# Reading mutations at a nanobody interface with a DUF1858 protein

A methionine sits between a leucine and an arginine on a helix of the target, a bacterial DUF1858 domain-containing protein. Its flexible, nonpolar side chain belongs to a patch rich in methionine and valine, with charged residues close by. The binder modelled against this patch is a nanobody. All structures and binding outcomes here come from computation, and none has been measured.

Target sequence: MKVLDLKKSLKEIVEEHPEVLDIMKELGFNEIVKPGMINTVGRVMTIPKGALMRGIDLDKIKETFKSKGFEIKD

Starting nanobody: QVQLVESGGGLVQAGGSLRLSCAASGSSSIIDLMGWYRQAPGKQRDFLAVIAITGGSLYADSVKGRFTISRDNAKNTAYLQMNSLKVEDTAVYYCAAIPEDDVKILYWGQGTQVTVSS

In silico complex, binder last:
Amino acid sequence: MKVLDLKKSLKEIVEEHPEVLDIMKELGFNEIVKPGMINTVGRVMTIPKGALMRGIDLDKIKETFKSKGFEIKD
Amino acid sequence: QVQLVESGGGLVQAGGSLRLSCAASGSSSIIDLMGWYRQAPGKQRDFLAVIAITGGSLYADSVKGRFTISRDNAKNTAYLQMNSLKVEDTAVYYCAAIPEDDVKILYWGQGTQVTVSS
């Protein structure tokens, strides 16, 4: 079982589950997932913060991760 | 509670430059992320750039290479340097912020008008 903890930074989540990079690209987060960005902005960015900044429905993001086998921890 | 005040907008000829400022004030909250957006009449508000308290920045493809975001953490102020301005850059420009301790709300400034004439 894979757990997506929404309180963790994108850097932490990607380190625990490398496949999250591809899922974030699918959701339209193409810039944050680039190499230098995960180690800088990704240390502060979380999935909820990204959703707020891009105006993307957080519930839609959660549904996508659930469909990929993640349990959402909020 | 965070208040954001944009400044630096105005009228500029195409090819010119402007520097926008966004001063954050209010509580002593640390501001993790500051960003710039714009909204032209009848369009949705578009993301332009974001800068983290740690200094990393991201840009929308439409402005990459022309706009530079920066911040002065001591002043709680973000800047947007806009170069090579085009008529299509005409919009109301908004500053936005996410404090460290409030991940559920995006704080917005009042907006500053930028008009690029040909």
């Amino acid at each position: 079982m894979k757990v997506l903890d929404l309180k963790k930074s994108l850097k932490e989540i990607v380190e625990e589950h490398p496949e999250v990079l591809d899922i974030m690209k699918e959701l339209g987060f193409n810039e944050i997932v680039k190499p230098g960005m995960i180690n800088t902005v990704g240390r502060v960015m979380t999935i909820p913060k990204g959703a707020l900044m891009r105006g993307i429905d957080l519930d839609k993001i959660k549904e996508t991760f659930k469909s990929k086998g993640f349990e959402i921890k909020d | 509670q965070v208040q954001l005040v944009e400044s630096g907008g105005g009228l500029v000829q195409a090819g010119g430059s402007l520097r926008l400022s966004c001063a954050a004030s209010g509580s002593s909250s640390i501001i993790d992320l500051m960003g710039w957006y714009r909204q032209a009449p009848g369009k949705q508000r578009d993301f332009l750039a974001v800068i983290a308290i740690t200094g990393g920045s991201l840009y929308a493809d439409s402005v990459k290479g022309r706009f530079t975001i920066s911040r002065d953490n001591a002043k709680n102020t973000a800047y947007l340097q806009m170069n090579s301005l085009k008529v299509e850059d005409t919009a109301v420009y908004y500053c936005a912020a996410i404090p460290e301790d409030d991940v559920k709300i995006l704080y917005w400034g009042q907006g500053t008008q930028v008009t690029v004439s040909s």

Numbering runs sequentially along each chain, without an antibody scheme. Mutations always belong to the nanobody, and each variant is compared with the parent sequence, the best design up to that point.

At the start, that methionine, target M53, meets nanobody L33 in CDR1, Y37 in the framework, V50 in CDR2 and I98 in CDR3. Nanobody D32 forms a salt bridge with target K49.

## 1. I53V + I105T

I53V + I105T leaves predicted affinity about the same. Nanobody position 53 in CDR2 only grazes target V44, and position 105 in CDR3 only grazes target L52, both before and after mutation. Such marginal contacts probably contribute little, and the parent sequence stays.

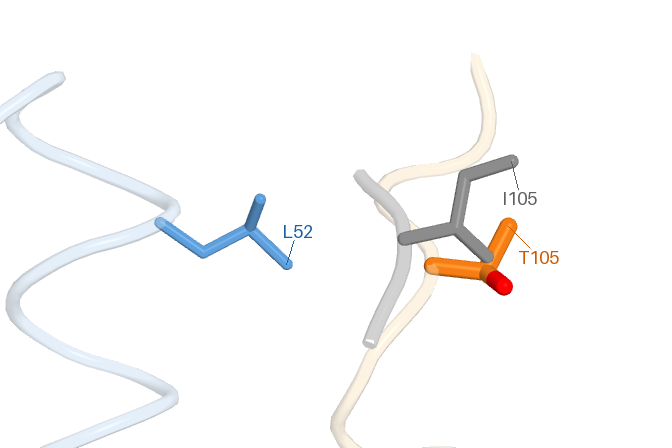
I105T beside target L52, with the old side chain in gray, the new one in orange and the target in blue. The close-ups each come from a single predicted structure, whose polar contacts are dashed; some don't hold up in repeat predictions, and the text doesn't count them.

## 2. L58D + L106I

L58D + L106I is predicted to bind much more weakly and is dropped. In CDR2, L58 rests against target E31, I32, M37 and V41. Aspartate keeps only the packing on M37 and brings a negative charge near E31. In CDR3, I106 gains contact with target M53. Lost packing and repulsion at 58 are plausible causes, though the mutations are not separated.

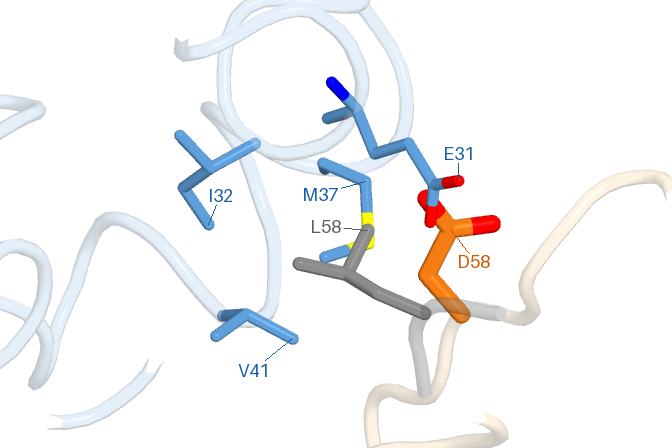
L58D with target E31, I32, M37 and V41.

## 3. G56K

G56K is computed to be roughly neutral and is not kept. The CDR2 glycine hardly reaches target T40 and V41, whereas lysine lies against both. Framework D61 also gains a salt bridge to target K34, but nanobody D32 and L33 lose their packing on target V44. The gains and losses may cancel.

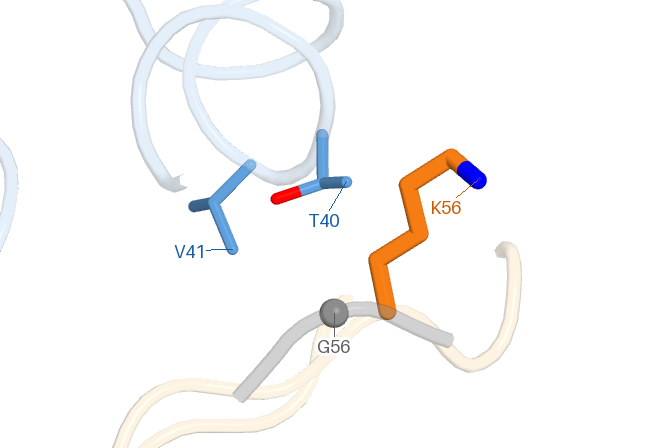
G56K with target T40 and V41.

## 4. L33F + G56A

L33F + G56A is predicted to bind more tightly and becomes the parent sequence. Like the leucine, F33 meets target V44, M45, K49 and M53, and its larger ring may fill that space better. A56 adds a methyl group against target T40 and V41. Nanobody D61 pairs with target K34, while nanobody D32 leaves target V44. Neither mutation can be credited alone.

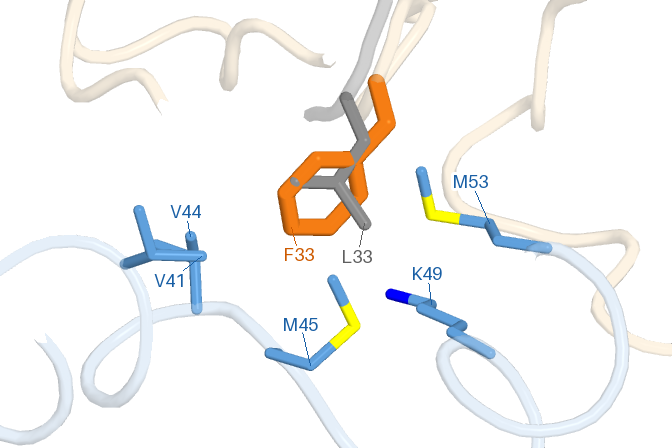
L33F among target V41, V44, M45, K49 and M53.

## 5. D32K + L106A

With D32K + L106A, predicted affinity is much lower, so the parent sequence stands. K32 touches target V44, but the salt bridge to target K49 is gone, its acidic partner replaced by another positive charge. A106 still meets target L52, with a smaller side chain. The charge reversal is a likely cause, and the truncation may add to it.

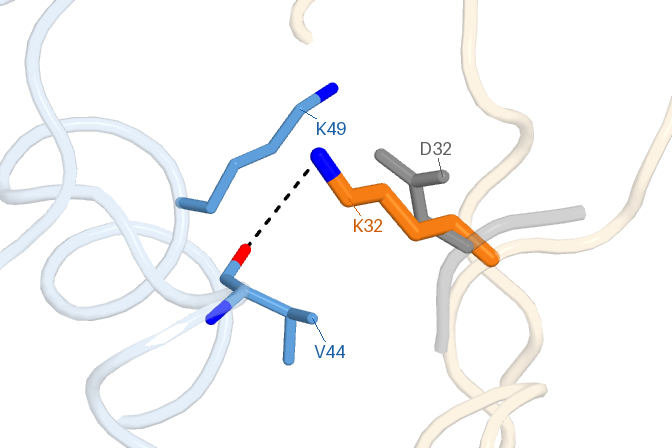
D32K with target V44 and K49.

## 6. F33M + L106Y

F33M + L106Y is computed to be unfavorable and is set aside. M33 retains contact with target V44 and M45 but loses target K49 and M53, which the ring reached. Y106 extends from target L52 to M53, while nanobody I98 loses that methionine. The added contact apparently fails to compensate, or the tyrosine carries its own cost.

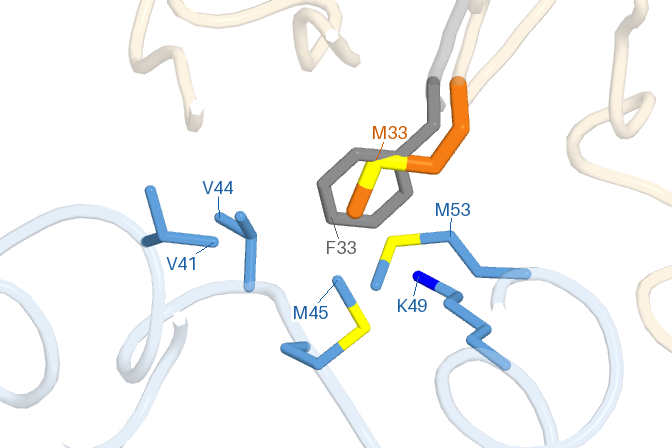
F33M among target V41, V44, M45, K49 and M53.

## 7. A52I + L106I

A52I + L106I is predicted to bind more weakly and is discarded. A52 in CDR2 only brushes target V44, while isoleucine presses on both target V41 and V44. Nanobody L58 gains contact with V41 as nanobody A56 loses it, and position 106 stays on target L52. These contacts do not clearly explain the decline.

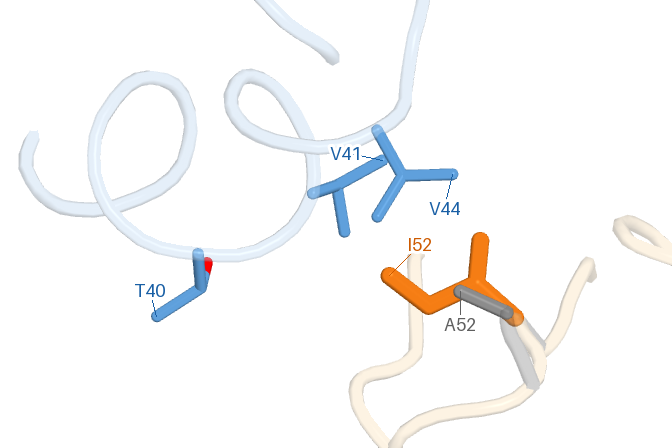
A52I with target T40, V41 and V44.

## 8. S57G

S57G makes essentially no difference to predicted affinity, and serine is retained. Either residue at this CDR2 position only skims target M37 and V41, so removing the side chain probably sacrifices little.

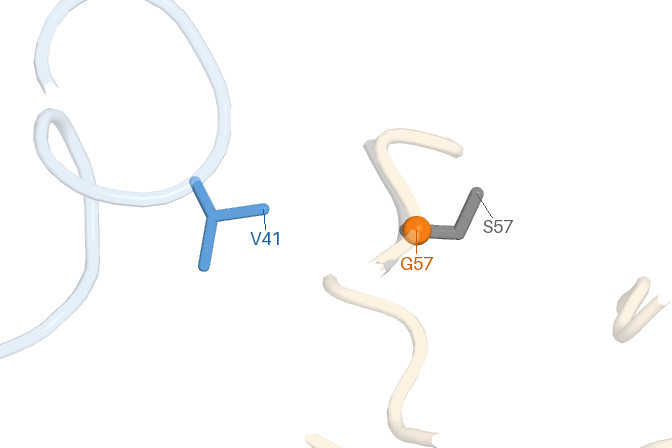
S57G beside target V41.

## 9. I98T + P99L

Predicted affinity is higher with I98T + P99L, and both mutations are carried forward. T98 keeps isoleucine's contacts with target K49 and M53 but gives up target L52. P99 had no stable contact, whereas L99 makes a backbone hydrogen bond to target K49. Nanobody D102 gains one too, while nanobody V103 stops packing on that lysine. Replacing the rigid proline may let CDR3 settle around K49, although the threonine could also contribute.

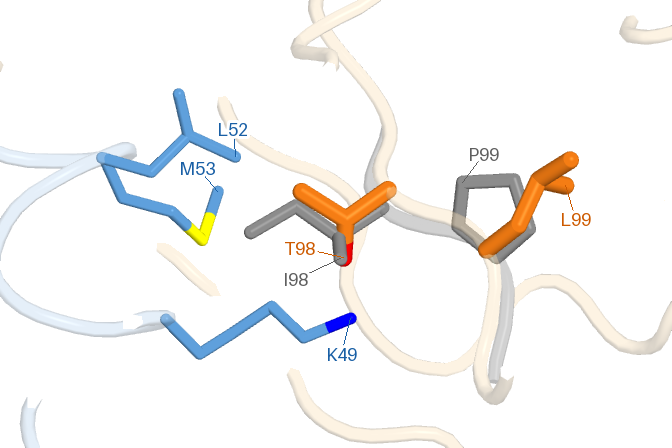
I98T + P99L with target K49, L52 and M53.

## 10. D102E

D102E is predicted to bind about as tightly as the parent sequence and is not adopted. The backbone hydrogen bond to target K49 survives, though nanobody V103 loses contact with target P48. A bond made through the main chain plausibly depends little on side-chain length.

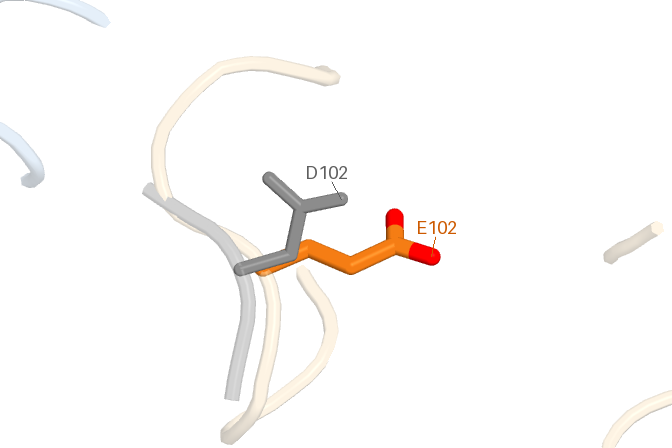
D102E, with no target residue near enough to be drawn.

## 11. T98S + V103A

T98S + V103A is computed to be about neutral, leaving the parent sequence unchanged. S98 loses target M53 but adds a hydrogen bond to target K49, and A103 touches target P48 as valine did. Nanobody V50 also loses contact with M53. The new polar bond may offset the reduced packing.

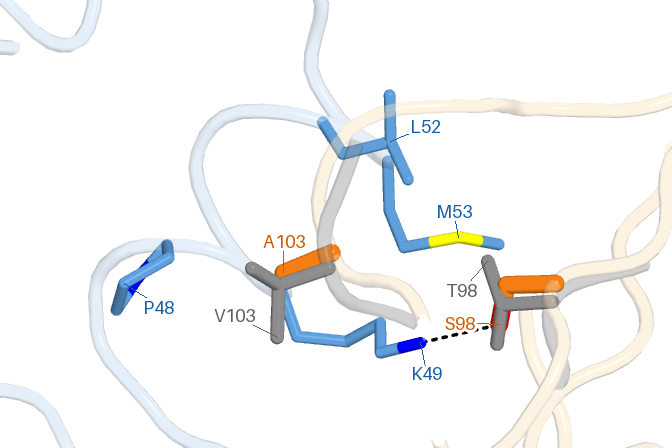
T98S + V103A with target P48, K49, L52 and M53.

## 12. A56L + T98E

A56L + T98E is computed to be strongly unfavorable and is rejected. In the parent sequence, A56 sits against target T40 and V41, and T98 against target K49 and M53. The variant cannot be placed reliably on the target, so its contacts are unknown. Size at 56 is an incomplete explanation, since lysine was tolerated there earlier.

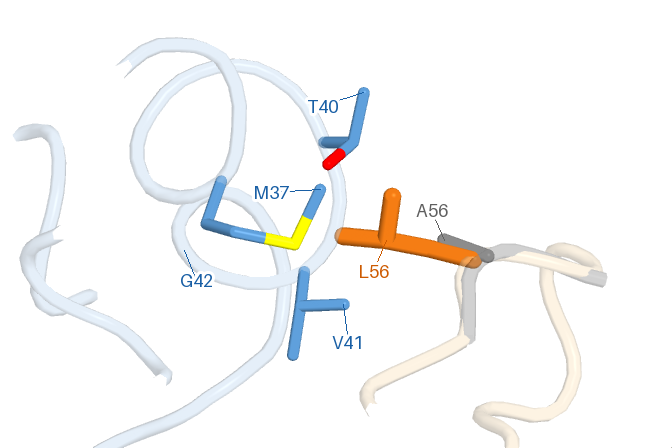
A56L, laid onto the earlier design's pose, with target M37, T40, V41 and G42.

## 13. S57G

S57G, now made alongside T98 and L99, again leaves predicted affinity about level and is not kept. Position 57 remains at the fringe of target M37 and V41, so the changes in CDR3 seem not to have altered its minor role.

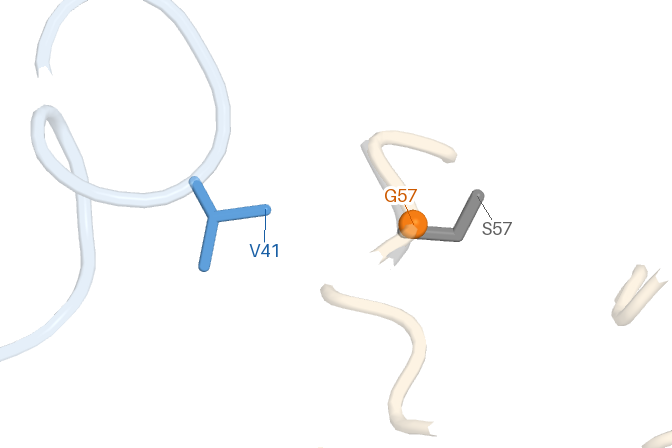
S57G next to target V41.

## 14. F33E + A52L

F33E + A52L is predicted to bind far more weakly and goes no further. No dependable binding geometry emerges. Glutamate replaces the ring that lay against target V44, M45, K49 and M53, and burying a charge in that largely nonpolar space is probably costly. L52 also adds bulk where alanine only brushed target V44.

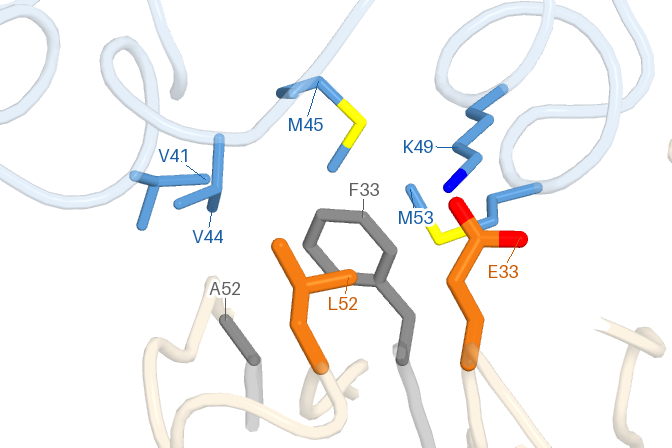
F33E + A52L with target V41, V44, M45, K49 and M53.

## 15. A56R + L106F

For A56R + L106F, predicted affinity is far lower, and the parent sequence is retained. A56 lay against target T40 and V41, and L106 against target L52 and M53. Both replacements are bulkier, so crowding is possible, but the modelled complex is too uncertain to show new contacts or assign blame.

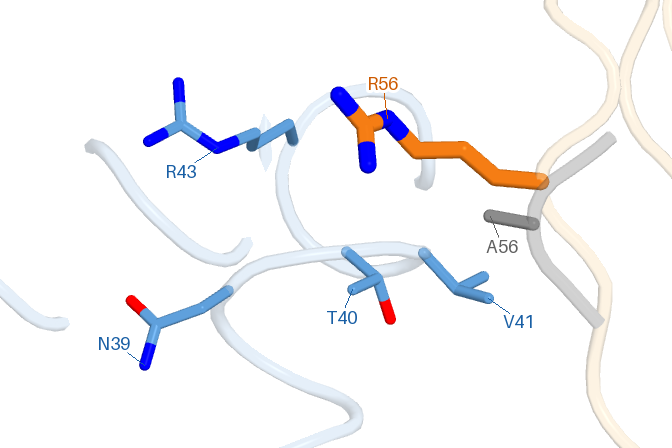
A56R with target N39, T40, V41 and R43.

## 16. V50Y

V50Y is computed to be favorable and enters the parent sequence. Valine at this CDR2 position reaches only target M53, whereas tyrosine spans target V41, M45 and M53. Nanobody T98 shifts from target M53 to L52, and nanobody L106 also leaves M53. This single mutation earns the credit, probably because its broad ring packs well against valine and flexible methionines.

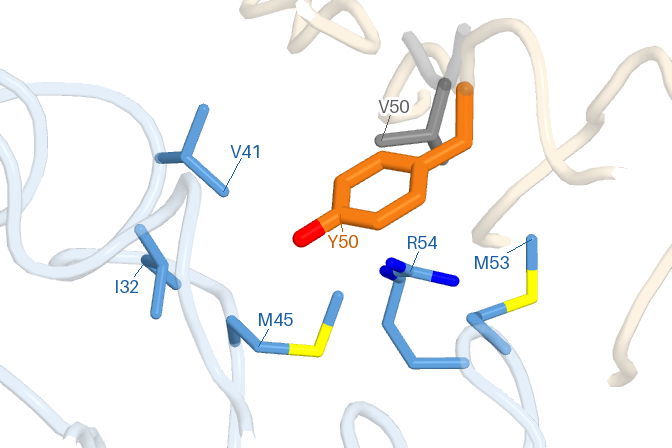
V50Y among target I32, V41, M45, M53 and R54.

## 17. Y50V + T98D

Y50V + T98D is predicted to bind much more weakly and is dropped. Returning to valine gives up target V41 and M45. D98 trades packing on target K49 and L52 for a salt bridge to K49, while nanobody D102 loses its backbone hydrogen bond to that lysine. The reversion probably explains part of the loss, and the new charge pair does not rescue it.

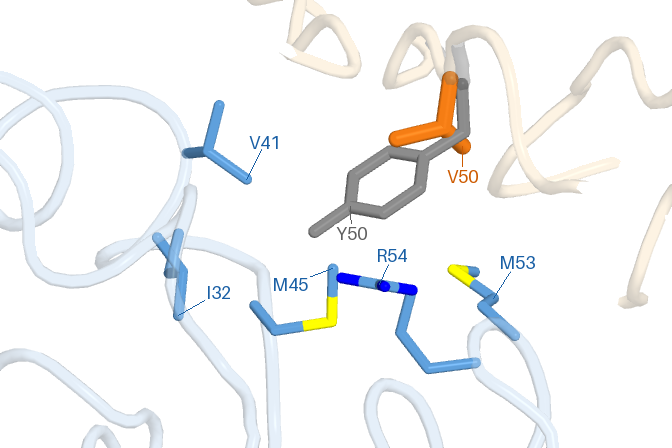
Y50V among target I32, V41, M45, M53 and R54.

## 18. L106H

L106H lowers predicted affinity, so leucine stays. Histidine keeps the contact with target L52 and adds target M53, but nanobody T98 loses its contact with L52. A more polar ring may suit this nonpolar surface poorly, even though it touches more of it.

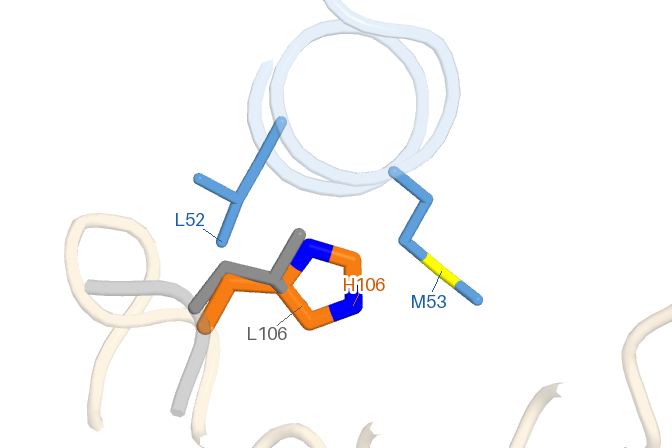
L106H with target L52 and M53.

## The resulting design

The best design overall is variant 16, which carries L33F + V50Y + G56A + I98T + P99L. It is predicted to bind much more tightly than the starting nanobody, and its interface is modelled with confidence.

Final sequence: QVQLVESGGGLVQAGGSLRLSCAASGSSSIIDFMGWYRQAPGKQRDFLAYIAITGASLYADSVKGRFTISRDNAKNTAYLQMNSLKVEDTAVYYCAATLEDDVKILYWGQGTQVTVSS

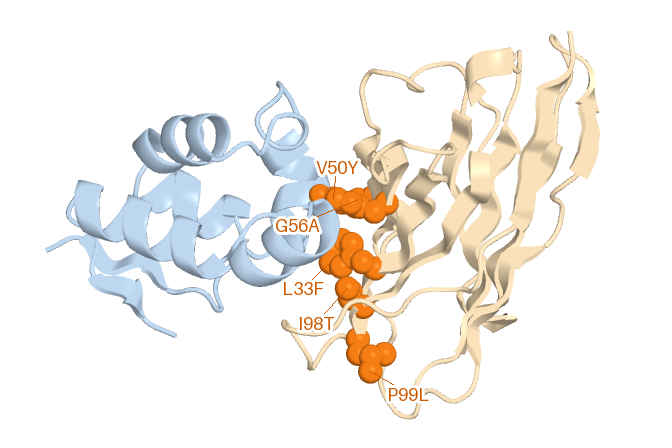
The whole final complex, with the target in pale blue, the nanobody in pale orange and side chains that differ from the start as orange spheres.

## What this target wants from a binder

The predictions favor aromatic side chains at nanobody positions 33 and 50, covering target V41, V44, M45 and M53. The evidence is cleanest for Y50, which was tested alone. Around this core they favor alanine at 56 and leucines at 58 and 106. Framework Y37 hydrogen bonds to the backbone of target M53, F47 rests on target R54, and D61 pairs with target K34, though these positions were never varied.

At target K49, the favored arrangement is a salt bridge from nanobody D32 and backbone hydrogen bonds from positions 99 and 102, with a small, uncharged threonine or serine at 98.

The predictions disfavor histidine at 106, as well as variants carrying acids at 33, 58 or 98, lysine at 32, larger residues at 52, or leucine or arginine at 56. Apart from the histidine, these warnings come from paired mutations, so each is tentative. The substitutions tried at positions 53, 57, 103 and 105 make little predicted difference.